# Nanobody substitutions against a TfoX C-terminal domain-containing protein

Target, a TfoX C-terminal domain-containing protein from Bacilli: MKISQMKNLGEVNEAKLNQVGIMNSESLIRLGTEQAFLKVRDLVDDGACMNFLLALEGAIQDVPKKEITSERKTALQAFYRQVCSEK

Starting nanobody, numbered sequentially along the chain: QVQLQESGGGLVQAGGSLTLSCAVSGLTSSNYVIGWFRQAPGKEREFVAAIYLLGGGTYYTDSVKGRFTISRDNAKNTVFLQMNSLKPEDTAVYYCAALDLLKSNGLVDRGSYDYWGQGTQVTVSS

All structures and binding outcomes here are computed, not measured.

## Variant 1

Q: Would G57S and G106V change how the nanobody binds?

A: Yes, it is predicted to bind more strongly, and this variant becomes the parent for further substitutions. In CDR2, G57 makes a backbone hydrogen bond with target Q61. Serine instead rests against Q61 and bonds to the target backbone at I60 and D62. Position 106 in CDR3 makes no steady contact either way, so serine is the likelier contributor, though it is not tested alone.

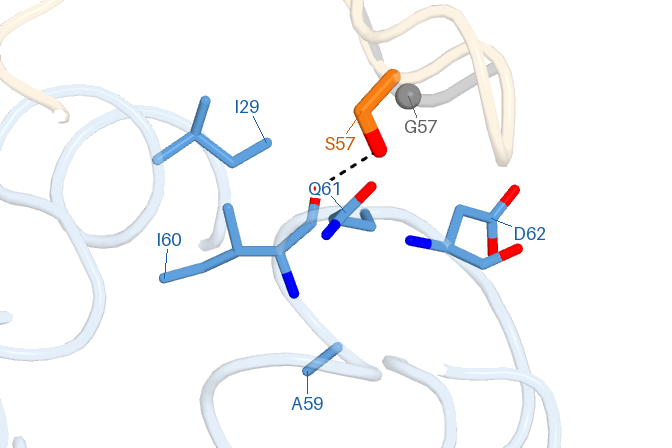
G57S beside target I60, Q61 and D62, with the old side chain gray, the new one orange and target residues blue. Dashes in these pictures mark polar contacts in a single prediction; only those that persist from model to model count as bonds in the text.

## Variant 2

Q: With S30R, G55Y and L101Y, is binding tightened or loosened?

A: Greatly loosened, by the prediction, so the parent stays. Binder S30 has no steady contact, while the backbones of G55 and L101 bond to target Q61 and R72, respectively. Bulky tyrosines might disrupt these close approaches, but the variant cannot be placed reliably enough to tell.

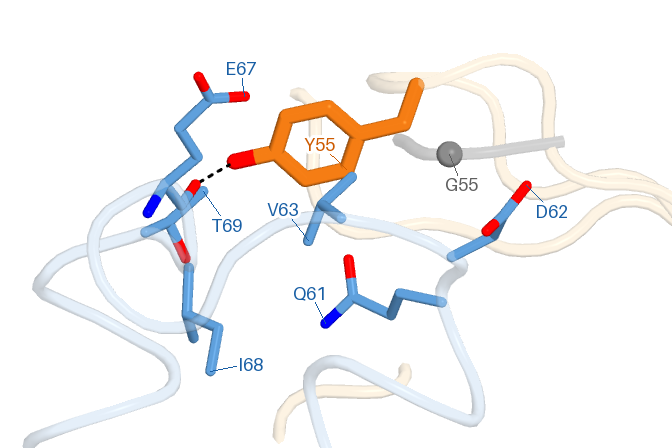
G55Y near target Q61, V63 and E67.

## Variant 3

Q: Do N31L, L101V and L107M improve binding?

A: No, they give a large predicted regression and are dropped. In the parent, N31 in CDR1 hydrogen-bonds to target T69, L101 bonds to target R72, and L107 grazes target I29. Leucine lacks asparagine's polar group, which may matter, but the new binding geometry is uncertain.

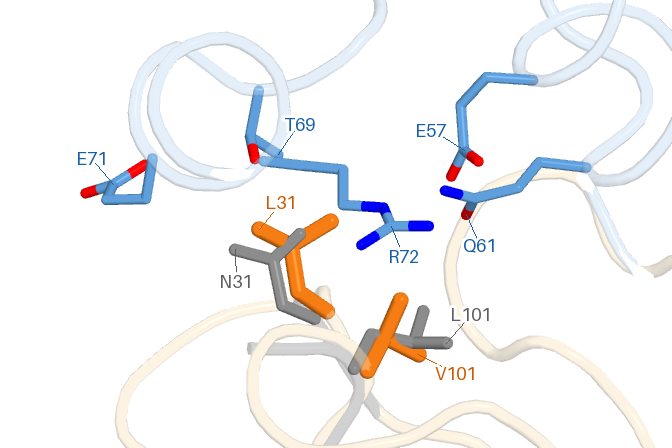
N31L and L101V laid onto the parent's pose, near target T69, E71 and R72.

## Variant 4

Q: Would G55H, G56D and S57G leave the nanobody binding any differently?

A: Yes, far more weakly in the model, so the parent stays. Histidine still bonds to target Q61 and touches V63, but binder positions 56 and 57 lose contact. The nanobody shifts, and despite new contacts elsewhere, Y52 leaves target I60 and L54 leaves target Q61 and V63. The original shape of this CDR2 turn probably matters.

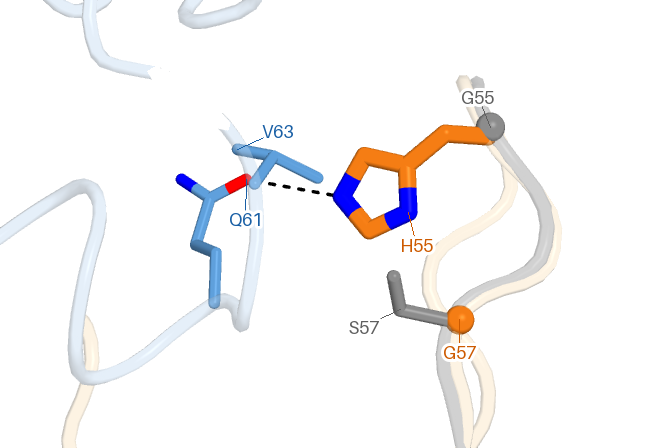
S57G and G55H near target Q61 and V63, with the parent laid onto the new pose.

## Variant 5

Q: Do S30N, N31D and N105S tighten or loosen binding?

A: They are predicted to tighten it, giving a new parent. Binder position 30 still has no steady contact. D31 keeps the bond to target T69 but brings negative charge near target E71, and position 105 loses its bond to target E34. These contacts do not explain the gain.

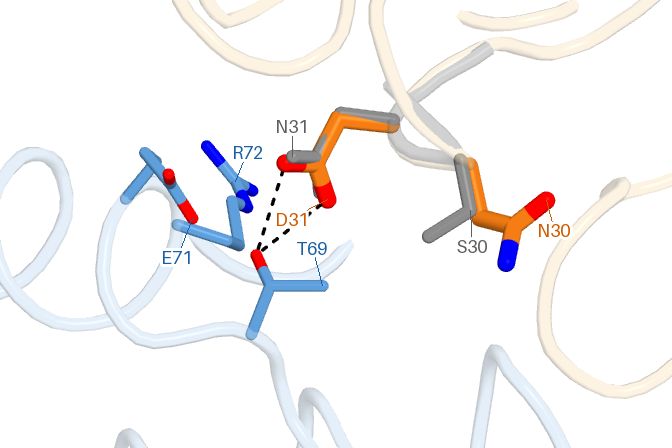
N31D and S30N with target T69, E71 and R72.

## Variant 6

Q: Is the D31P, G56V and S104T variant an improvement?

A: No, predicted binding is far worse, and the parent stays. Proline has no side-chain group to replace D31's bond to target T69. Valine may strain the turn where G56 skims target Q61, while binder S104 has no steady contact to lose. Without a dependable structure, these explanations remain guesses.

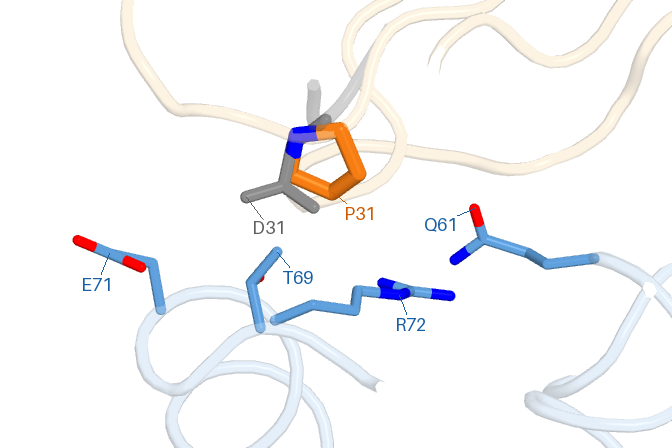
D31P laid onto the parent's pose, near target T69 and E71.

## Variant 7

Q: Would L107I alone make a difference to binding?

A: Yes, binding is predicted to strengthen, and this becomes the parent. Both side chains only brush target I29, so the contacts offer no explanation. Isoleucine branches closer to the backbone and might help settle CDR3.

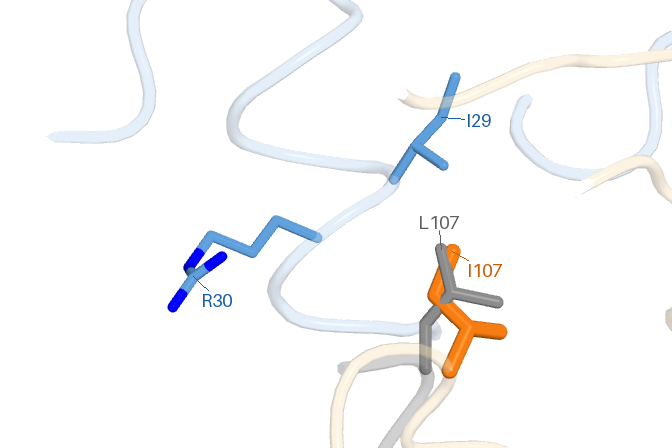
L107I near target I29 and R30.

## Variant 8

Q: With D31N and S105N, is binding tighter or looser?

A: Looser, as modelled, so D31 and S105 stay. The asparagines bond to target T69 and E34, as do D31 and S105 in the current parent. Binder L54 gains contact with target T69, while L102 loses target R72. The result supports the pair introduced in variant 5 without separating their effects.

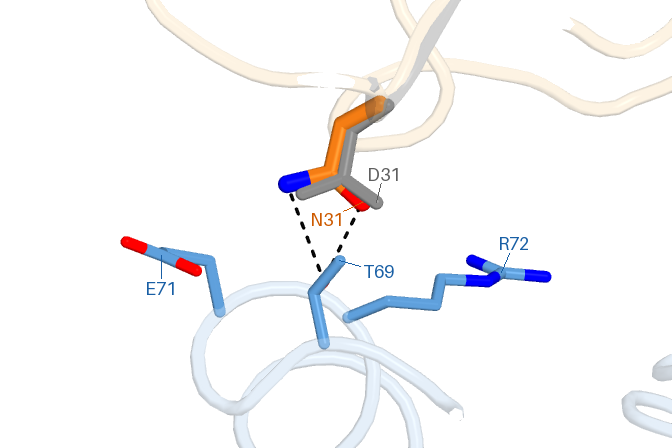
D31N beside target T69, E71 and R72.

## Variant 9

Q: Does combining L54G and S105N improve binding?

A: No, it brings a large predicted regression, and neither is kept. L54 in CDR2 lies against target Q61 and V63, which glycine scarcely reaches. Position 105 retains its bond to target E34. Lost hydrophobic packing is a plausible cause, although S105N also appears in the weaker variant 8.

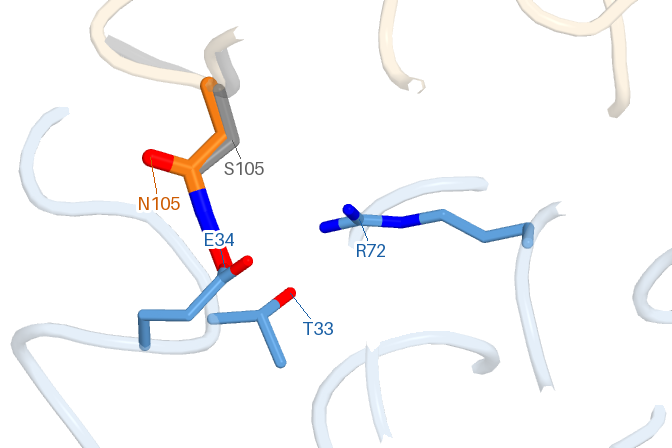
S105N near target T33, E34 and R72.

## Variant 10

Q: Would L54W, G55L and Y59R alter binding?

A: Yes, it is expected to weaken, so the parent stays. Tryptophan reaches target E67 and T69, while leucine trades G55's backbone bond for contact with target V63 and E67. Arginine bonds to the target backbone but gives up Y59's contacts with target E26 and R30. The nanobody shifts, pulling Y52 and S57 off target I60 and bringing its own D62 near the like-charged target E26. The new contacts apparently do not repay these costs.

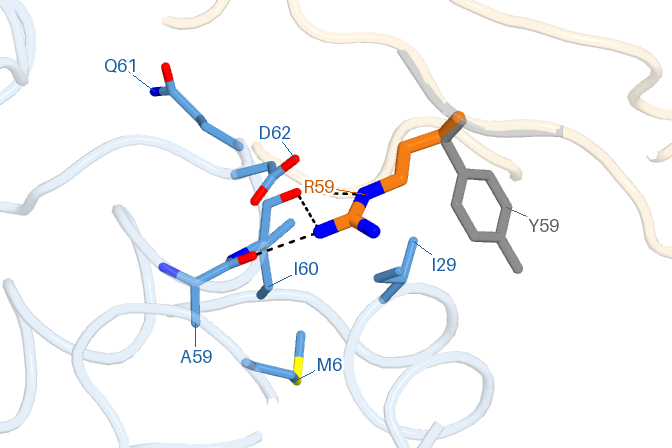
Y59R near target I29, A59 and I60, with the parent laid onto the new pose.

## Variant 11

Q: With T58Q, Y59L and L101R, is binding tightened or loosened?

A: Seemingly neither, in the prediction, and the parent stays. Binder position 58 still just grazes target I29. L59 keeps tyrosine's packing partners but loses its hydrogen bond to target R30. R101 gains a salt bridge with target E57 while lying against the positive target R72, so gains and losses may cancel.

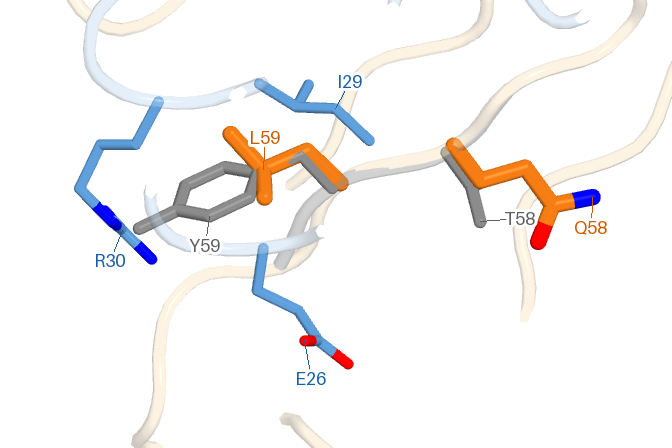
Y59L and T58Q near target E26, I29 and R30.

## Variant 12

Q: Do N30D, S57I and S105T represent an improvement?

A: No, computed binding falls sharply, and all are dropped. Binder position 30 stays out of steady contact, and T105 keeps the bond to target E34. I57 touches target I29, Q61 and D62 but loses the bond to the I60 backbone. The missing hydroxyl is the leading suspect.

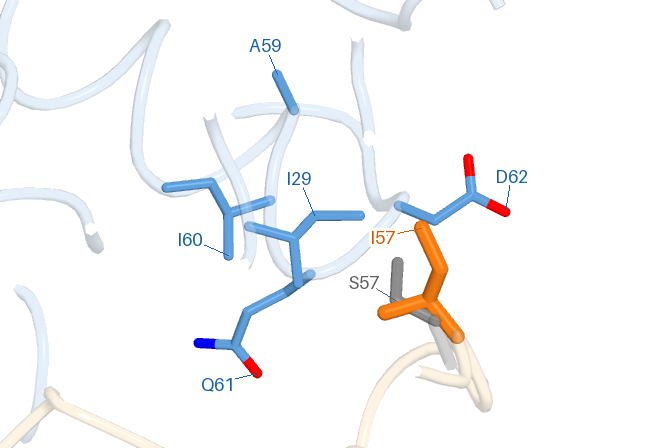
S57I among target I29, I60, Q61 and D62.

## Variant 13

Q: Would Y59F leave the nanobody binding any differently?

A: No, predicted binding is essentially unchanged, and the parent stays. Phenylalanine covers target E26, I29 and R30 just as tyrosine does, without the hydrogen bond to R30. That bond appears dispensable.

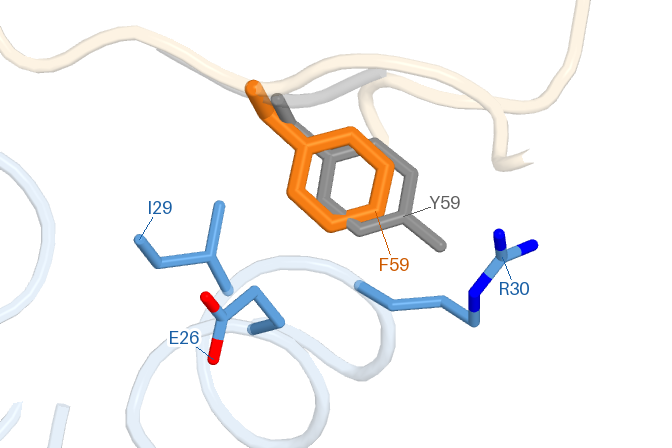
Y59F against target E26, I29 and R30.

## Variant 14

Q: Do Y59L and L102R tighten or loosen binding?

A: Neither, as far as the prediction shows, so they are not kept. L59 again covers target E26, I29 and R30, suggesting that a ring is optional. In CDR3, R102 keeps leucine's contact with target E71 but loses R72, and no salt bridge appears.

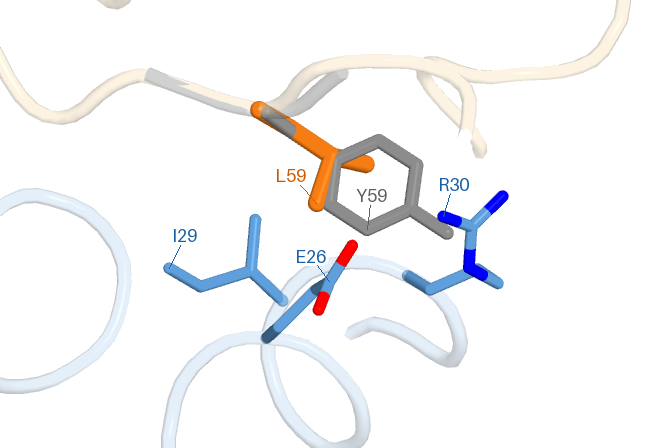
Y59L against target E26, I29 and R30.

## Variant 15

Q: Is the G55S, Y59P and S105L variant an improvement?

A: No, it is a large predicted regression, and the parent stays. The three replaced residues hydrogen-bond to target Q61, R30 and E34, respectively. Proline may also distort the binder's strand, but no trustworthy placement emerges to show which change matters.

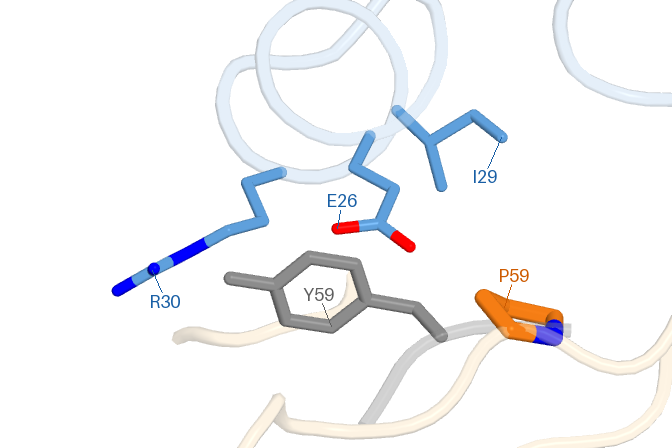
Y59P with target E26, I29 and R30.

## Variant 16

Q: Would Y52F, S57T and Y59F change binding?

A: Yes, it is predicted to strengthen, making this the parent. F52 keeps target I60 and Q61 and adds I29. T57 also reaches target I29 while bonding to the I60 and Q61 backbone, and binder L54 gains target T69. F59 keeps its packing. Since Y59F alone is neutral, the gain plausibly comes from positions 52 and 57, where threonine adds a methyl group without sacrificing the hydroxyl.

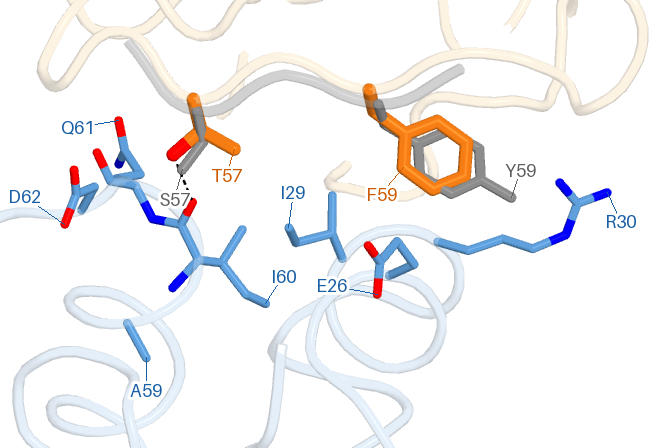
S57T and Y59F near target E26, I29, R30, I60 and Q61.

## Variant 17

Q: With F59V, is binding tightened or loosened?

A: Loosened, according to the model, so F59 stays. Valine touches only target I29, giving up E26 and R30. Binder Y60, D62 and K65 form new polar contacts with those two residues, but these apparently cannot replace the larger side chain's coverage.

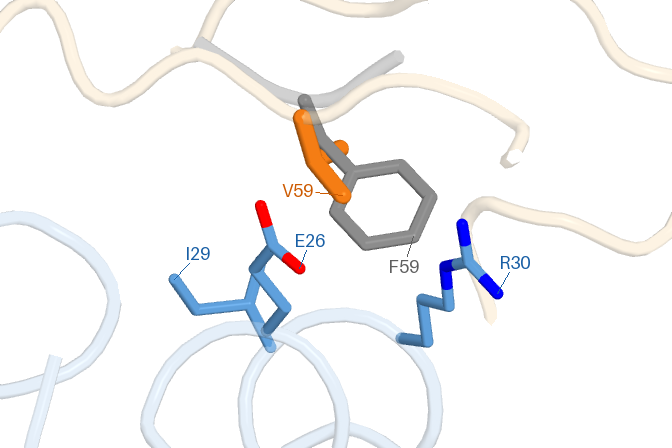
F59V beside target E26, I29 and R30.

## The final design and what the target wants

Variant 16 is the best overall, with far stronger predicted binding than the start. It carries S30N, N31D, Y52F, G57T, Y59F, N105S, G106V and L107I.

Final sequence: QVQLQESGGGLVQAGGSLTLSCAVSGLTSNDYVIGWFRQAPGKEREFVAAIFLLGGTTFYTDSVKGRFTISRDNAKNTVFLQMNSLKPEDTAVYYCAALDLLKSSVIVDRGSYDYWGQGTQVTVSS

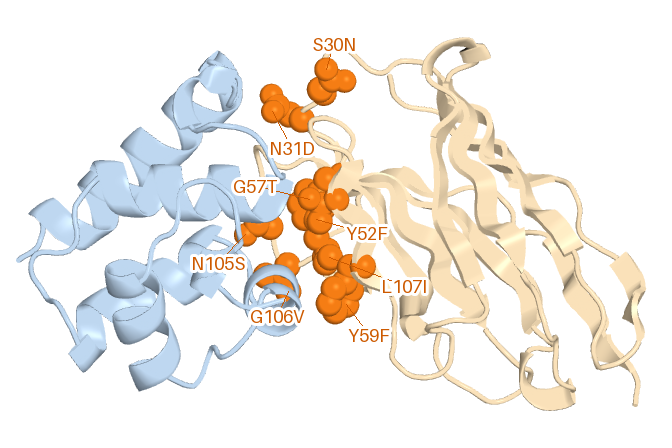
The final complex, with the target pale blue, the binder pale orange and side chains that differ from the start as orange spheres.

The predictions favor an interface centered on CDR2, with hydrophobic F52 and L54 covering target I29, I60, Q61 and V63. They favor glycine at binder position 55 and a small hydroxyl-bearing residue at 57, both bonding to the target backbone. Position 59 needs enough bulk to span target E26, I29 and R30, which phenylalanine, tyrosine and apparently leucine provide.

Around this core, the favored design places polar D31 and S105 against target T69 and E34. Its L101 backbone bonds to target R72, L102 lies against target E71 and R72, and V108 meets target R30. Isoleucine is preferred to leucine at binder position 107.

The predictions argue against shrinking binder position 59 to valine. With less certainty, because the substitutions come in groups, they also discourage replacing G55, removing the side chain at 54 or the hydroxyl at 57, and putting proline at 31 or 59.